The target was the tRNA threonylcarbamoyladenosine biosynthesis protein TsaE from Bacteroidota: MEWIFSLENIEEAAGALLQHTGSTGVIAFYGQMGAGKTTFIKTLCQVLGTEDWVNSPSFALVNEYLSSEGIPIYHFDFYRIKNIQEALDMGCTEYFETPGTLSLVEWPELITSLLPPDTWRATLEVLPSGERKLTVSRG

The starting design was a 74-residue minibinder: MSIIEELREMASEPGGTPKKLFLRFDRELGKEGVAEEFRREARELIRKYRDPSKLQKFLEKVEELYRRIREAQQ

In silico complex, binder last:
């Protein structure tokens, strides 16, 4: 499944992703620095109707939100971890395994062995036009 | 300490909100493997009592729900 989009229609791409993946489970975002992963994730949270309720727990690795339907949304960013043990110590697998929640993961390469087997893989590329290409697959 | 005692402490702290209590509660319910119907009830509670001014009422409803969950698991 693929989408090509710009900042002008990024919300449509986010909505299409959610229709394809559903609003629960784990979505791992791949792509180079500057590809727009964080912007896309914020757009996903906006489409899911999150309020600006950013009041993260003490860990710097995860931010917590609620969708308008009351579904917990967990945004992980593993860019700065030094080893996989840091992800284990903050309990990321407990988050991934909790049914009825949505985990959105940046820099999943660093914790590949911890991802559930049914994780959605979302790859974000910058095209020569300046547009973005989002490619999504399961597993 | 029980999950309810933990939520009561969180509610008494500066910055305690229904959102914070719900997120902690939901993780506990998921960990305990609680039936989906109760998970949906908890989500209905946070939708209804989301406003920080309703923190104490939210806590009361969560306590009532948790008692029912415990009884169902007996």
């Amino acid at each position: 499944m693929e989408w090509i989009f710009s900042l002008e229609n990024i919300e449509e791409a986010a909505g299409a992703l959610l229709q394809h993946t559903g609003s629960t489970g784990v979505i791992a975002f791949y792509g180079q620095m500057g590809a727009g992963k964080t912007t896309f994730i914020k757009t996903l949270c906006q489409v899911l109707g999150t309020e600006d309720w950013v009041n993260s727990p003490s860990f710097a690795l995860v931010n917590e939100y609620l969708s308008s339907e009351g579904i917990p949304i967990y945004h992980f960013d593993f860019y700065r971890i030094k080893n996989i043990q840091e992800a284990l110590d903050m309990g990321c697998t407990e988050y991934f395994e909790t049914p009825g929640t949505l985990s959105l993961v940046e820099w999943p390469e660093l914790i590949t062995s911890l991802l559930p087997p049914d994780t959605w893989r979302a790859t974000l590329e910058v095209l020569p036009s300046g547009e973005r290409k989002l490619t999504v697959s399961r597993g | 300490m029980s999950i309810i005692e933990e939520l009561r402490e969180m509610a008494s702290e500066p910055g305690g909100t229904p959102k914070k209590l719900f997120l902690r509660f939901d993780r506990e319910l998921g960990k305990e493997g609680v039936a989906e119907e109760f998970r949906r009830e908890a989500r209905e509670l946070i939708r209804k009592y989301r406003d920080p001014s309703k923190l104490q009422k939210f806590l009361e409803k969560v306590e009532e729900l948790y008692r029912r969950i415990r009884e169902a698991q007996q």

The site centred on the target's strand residues E64, L66, G70 and P72, flanked by E69 and P99 in loops and Y95 in a helix. The binder faced it with helix 2, helix 3 and the following loop. All structures were predicted, and every binding outcome was inferred from them without measurement. Each round modified the template, meaning the best design so far.

Round 1 introduced L23F+D26P in helix 2, and predicted affinity decreased. L23 had rested against the target's E64, L66, P72 and Y74, and D26 against P72. The variant could not be placed reliably. Proline may have distorted the helix, or phenylalanine crowded the site.

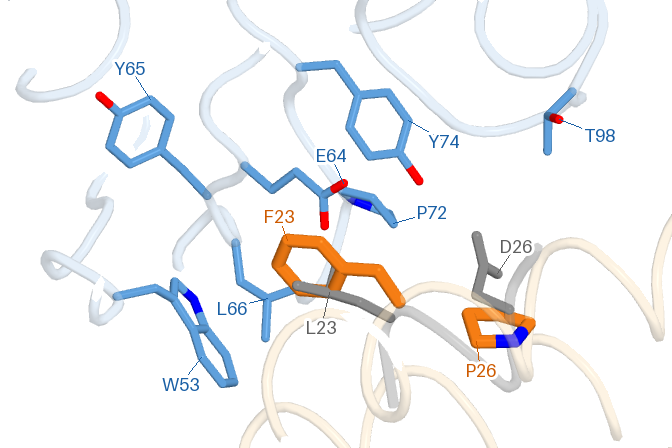
L23F+D26P near target E64, L66, P72 and Y74, with old side chains gray, new ones orange and target residues blue. The close-ups each come from a single predicted structure, whose polar contacts are dashed; the text counts only contacts that most of the models share.

Round 2, F22L in the same helix, gave a predicted loss. The phenylalanine had lain against target L66 and P72, and no dependable binding mode emerged with leucine, suggesting that hydrophobicity could not substitute for a broad aromatic ring.

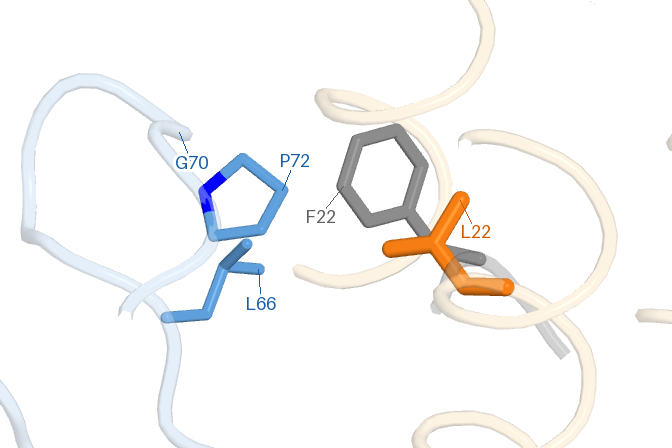
F22L beside target L66, G70 and P72.

With F22Q+L23Y in round 3, predicted affinity fell. Two nonpolar side chains covering target L66 and P72 became more polar, which plausibly suited that patch poorly, although the new geometry was uncertain.

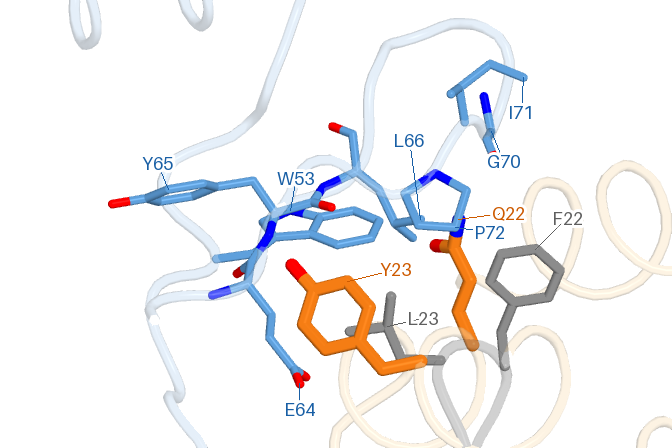
F22Q+L23Y, overlaid on the template's pose, near target E64, L66 and P72.

Round 4, R27K+R50K, left predicted affinity about level. R27 in helix 2 had formed a salt bridge with target E64 and touched Y95, while the binder's loop residue R50 had hydrogen-bonded to the backbone of target S67. The lysines preserved the charges, but their contacts were unresolved, and the template was kept.

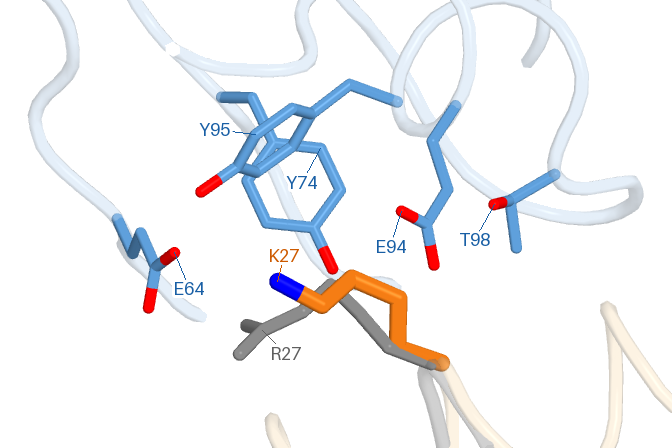
R27K near target E64, Y74 and Y95.

In round 5, K19A+K20A in helix 2 made little predicted difference and was not adopted. K19 had contacted target W53, Y65 and L66 and bonded to the E64 backbone, whereas alanine retained only W53. Position 20 had no stable partner before or after. Binder R43 lost target I71, but R50 gained packing and a backbone hydrogen bond with target L66, perhaps compensating.

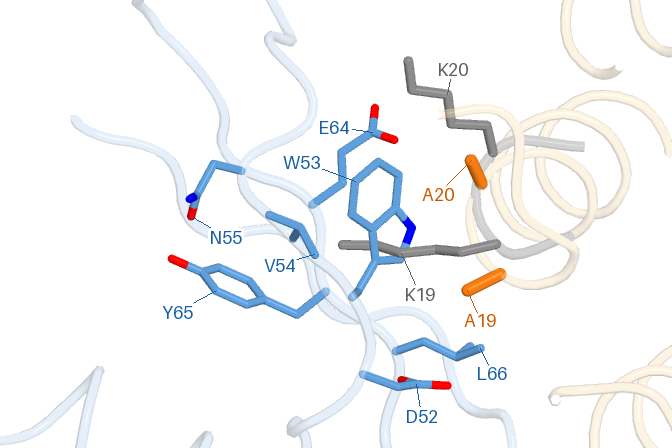
K19A+K20A near target W53, E64, Y65 and L66.

Round 6 tried K31N in helix 2, producing a predicted loss. The lysine had only grazed target E94, and the variant's placement was unreliable. So faint a contact explained little, though longer-range charge attraction may have mattered.

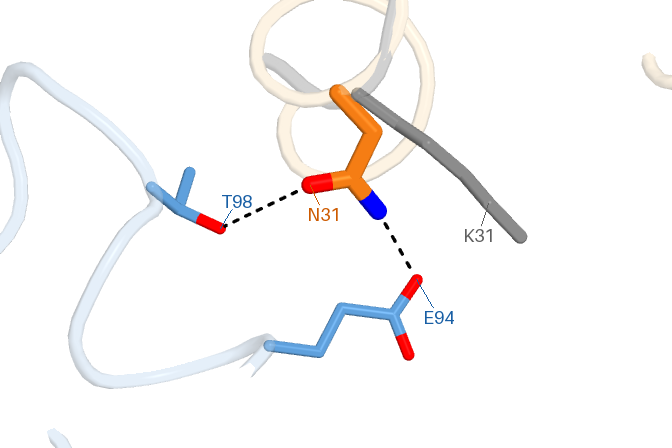
K31N beside target E94 and T98.

Round 7 combined K19A+D26W, and predicted affinity increased greatly. W26 kept the contact with target P72 and added a hydrogen bond to the P99 backbone, while A19 merely brushed target V54 and L66. Binder R43 and R50 gained bonds to the backbones of target G70 and L66, respectively, and R50 also leaned on L66. Meanwhile, R39 lost its bond to target P99, and R43 its contact with I71. An indole can both cover a proline ring and donate a hydrogen bond, making W26 a plausible cause, but neither replacement was tested alone. The pair entered the template.

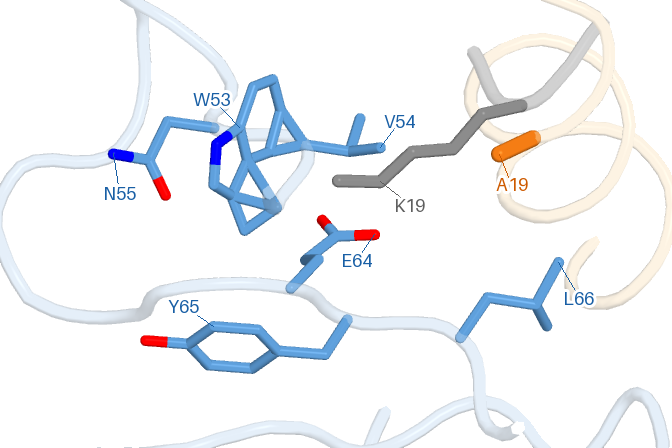
K19A near target W53, V54, E64 and L66.

In round 8, R50F caused a large predicted loss. The arginine had hydrogen-bonded to the backbone of target L66 and S67, which a phenyl ring cannot do. No trustworthy pose remained, suggesting that these bonds helped anchor the binder's loop.

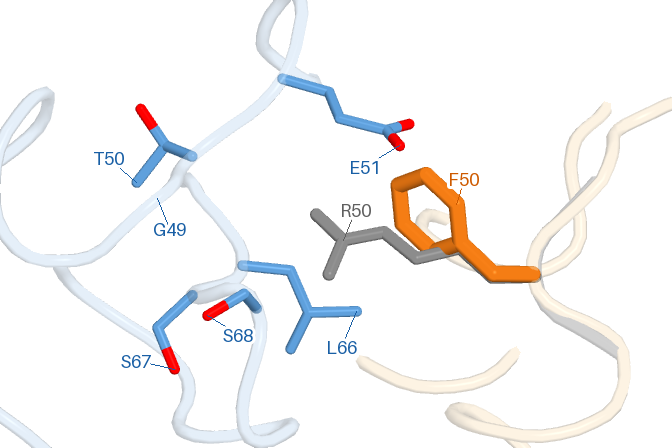
R50F, overlaid on the template's pose, near target L66, S67 and S68.

Round 9, R43S+R50G, decreased predicted affinity sharply. It removed the arginines that reached from helix 3 to target G70 and from the loop to L66 and S67. The short replacements probably could not span those gaps, though the complex was too uncertain to confirm this.

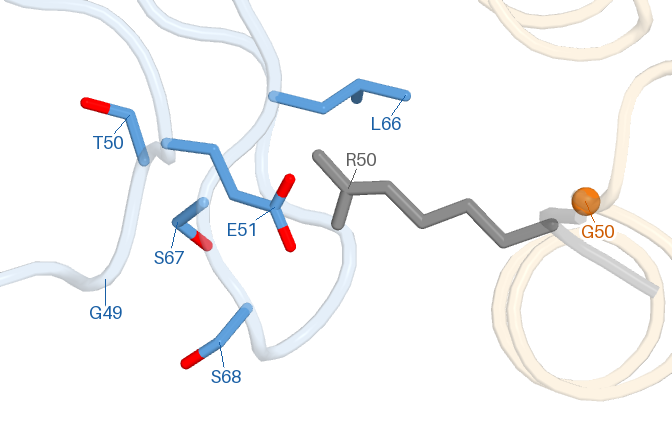
R50G near target E51, L66 and S67.

Round 10 tested F22Y and yielded a predicted gain. The ring stayed against target L66, traded P72 for G70 and formed a hydrogen bond to the G70 backbone. Tyrosine apparently preserved the aromatic surface that leucine and glutamine lacked while adding a useful hydroxyl. It was carried forward.

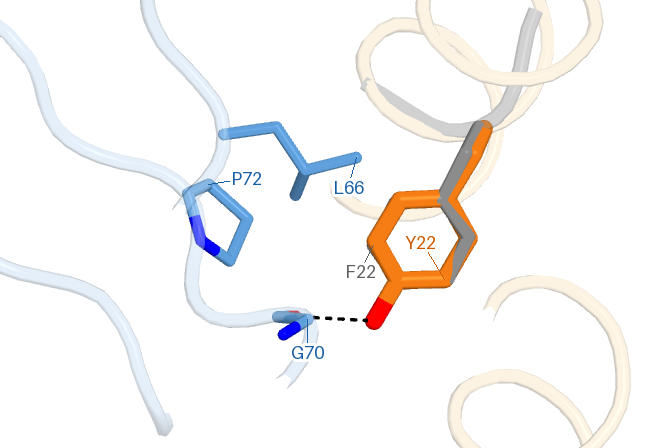
F22Y beside target L66, G70 and P72.

W26N+K48S, in round 11, brought a steep predicted loss. Asparagine only skimmed target P72, T98 and T101, giving up tryptophan's packing and its bond to P99. Position 48 in helix 3 had no lasting target contact in either form. The contacts thus pointed to position 26, although serine might also have weakened helix 3.

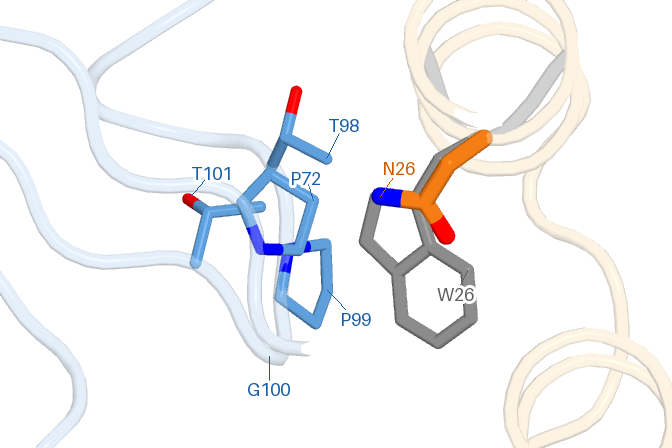
W26N near target P72, T98, P99 and T101.

Round 12, K31R, left predicted affinity essentially unchanged, and the template stood. K31 by then lay against target E94, and arginine added a salt bridge to it. Together with K31N, this suggested that positive charge was useful here and that either basic residue sufficed.

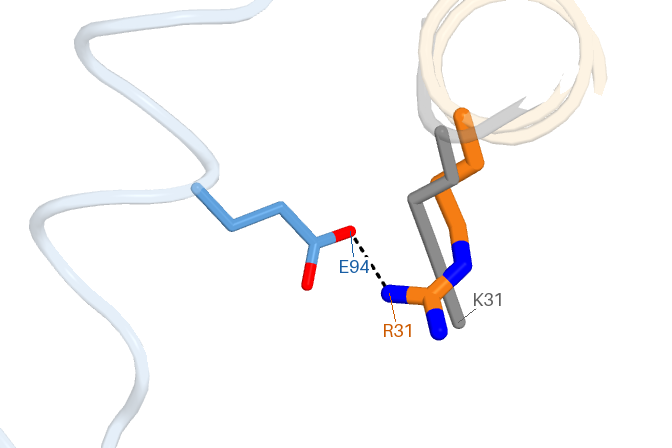
K31R beside target E94.

Round 13 placed R39M+R47K in helix 3, and predicted affinity increased. Methionine made only glancing contact with target P99, where arginine had packed, while K47 preserved the packing and salt bridge with target E69. These contacts did not explain the gain. Both replacements joined the template.

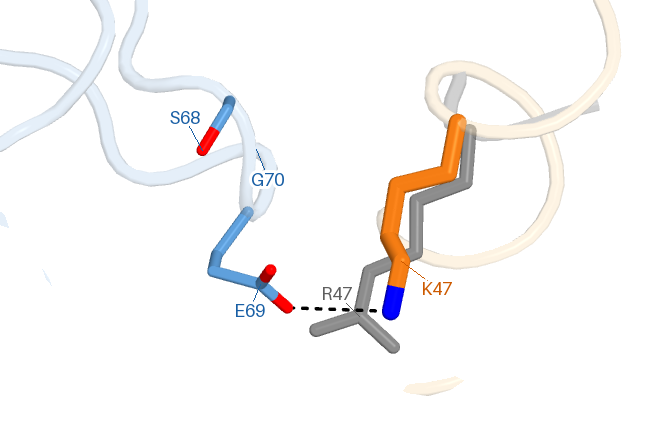
R47K near target S68, E69 and G70.

In round 14, R27N+R43M led to a large predicted loss. Position 27 exchanged its salt bridge with target E64 and contact with Y95 for a hydrogen bond to T98. M43 scarcely reached target E69 and G70, against which arginine had rested. Removing positive charge near these glutamates was a likely cause, but each replacement's share was unknown.

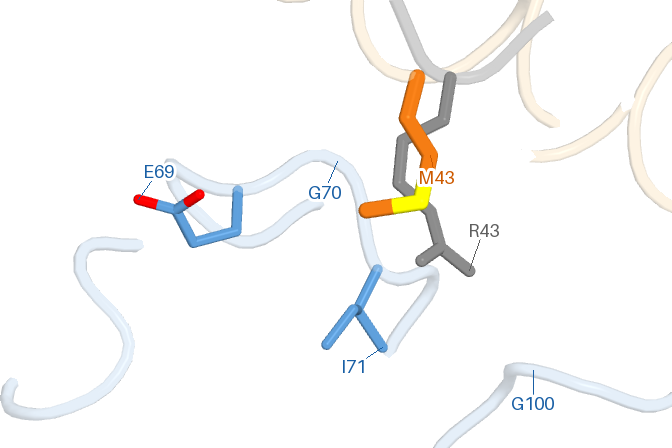
R43M near target E69, G70 and I71.

Round 15, A19Q+K20F, lowered predicted affinity. Q19 gained a hydrogen bond to target E51 and packing against W53, V54 and L66. However, F20 gave up lysine's contact with target V54 and only brushed N55, and binder R50 lost its bond to the L66 backbone. These losses may have outweighed the new contacts.

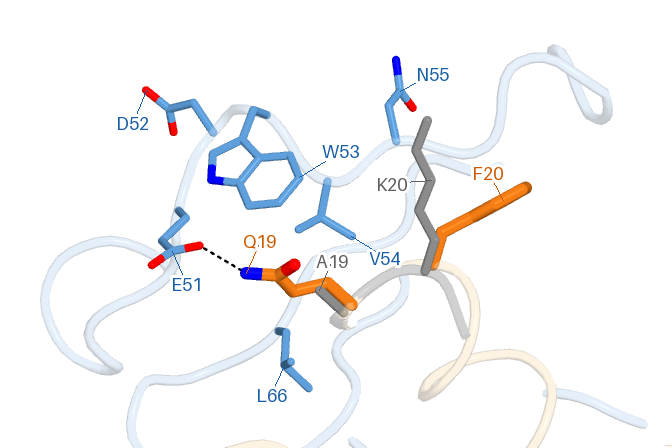
A19Q+K20F near target E51, W53, V54, N55 and L66.

Round 16 introduced K20E+R50S, with a predicted loss. Neither new side chain engaged the target consistently, whereas the old ones had reached its V54, L66 and S67. A new contact between binder L23 and target W53 apparently did not compensate. The result fitted the earlier losses at position 50, though the charge reversal at 20 could also have contributed.

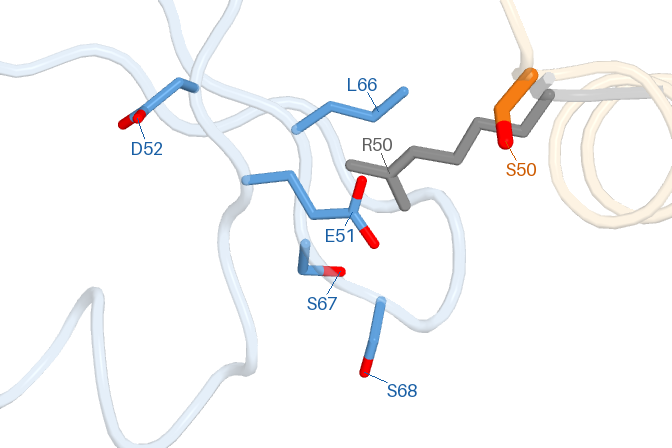
R50S near target E51, L66 and S67.

The best design was the template from round 13, which carried K19A+F22Y+D26W+R39M+R47K and showed a large predicted gain over the start: MSIIEELREMASEPGGTPAKLYLRFWRELGKEGVAEEFMREARELIKKYRDPSKLQKFLEKVEELYRRIREAQQ

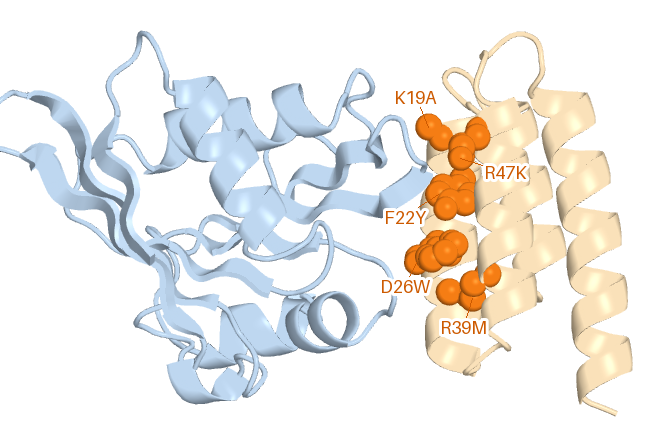
The final complex, with the target pale blue, the binder pale orange and side chains that differ from the start as orange spheres.

Overall, the predictions favored a binder that covered the target's nonpolar L66 and P72 while hydrogen-bonding to the nearby backbone. On helix 2, this meant aromatic side chains with a donor group, Y22 for target G70 and W26 for target P99, with leucine retained at 23. Around this core they favored long, positively charged side chains: R27 facing target E64, lysine or arginine at 31 near E94, R43 and K47 beside E69, and R50 reaching the backbone of L66 and S67. Binder positions 19 and 39 needed little direct contact.

The predictions disfavored losing the ring at 22, the charge at 31 or the basic donor at 50. On the weaker evidence of paired replacements, they also disfavored proline or asparagine at 26, aromatic residues at 23, neutral residues at 27 and 43, and phenylalanine or glutamate at 20.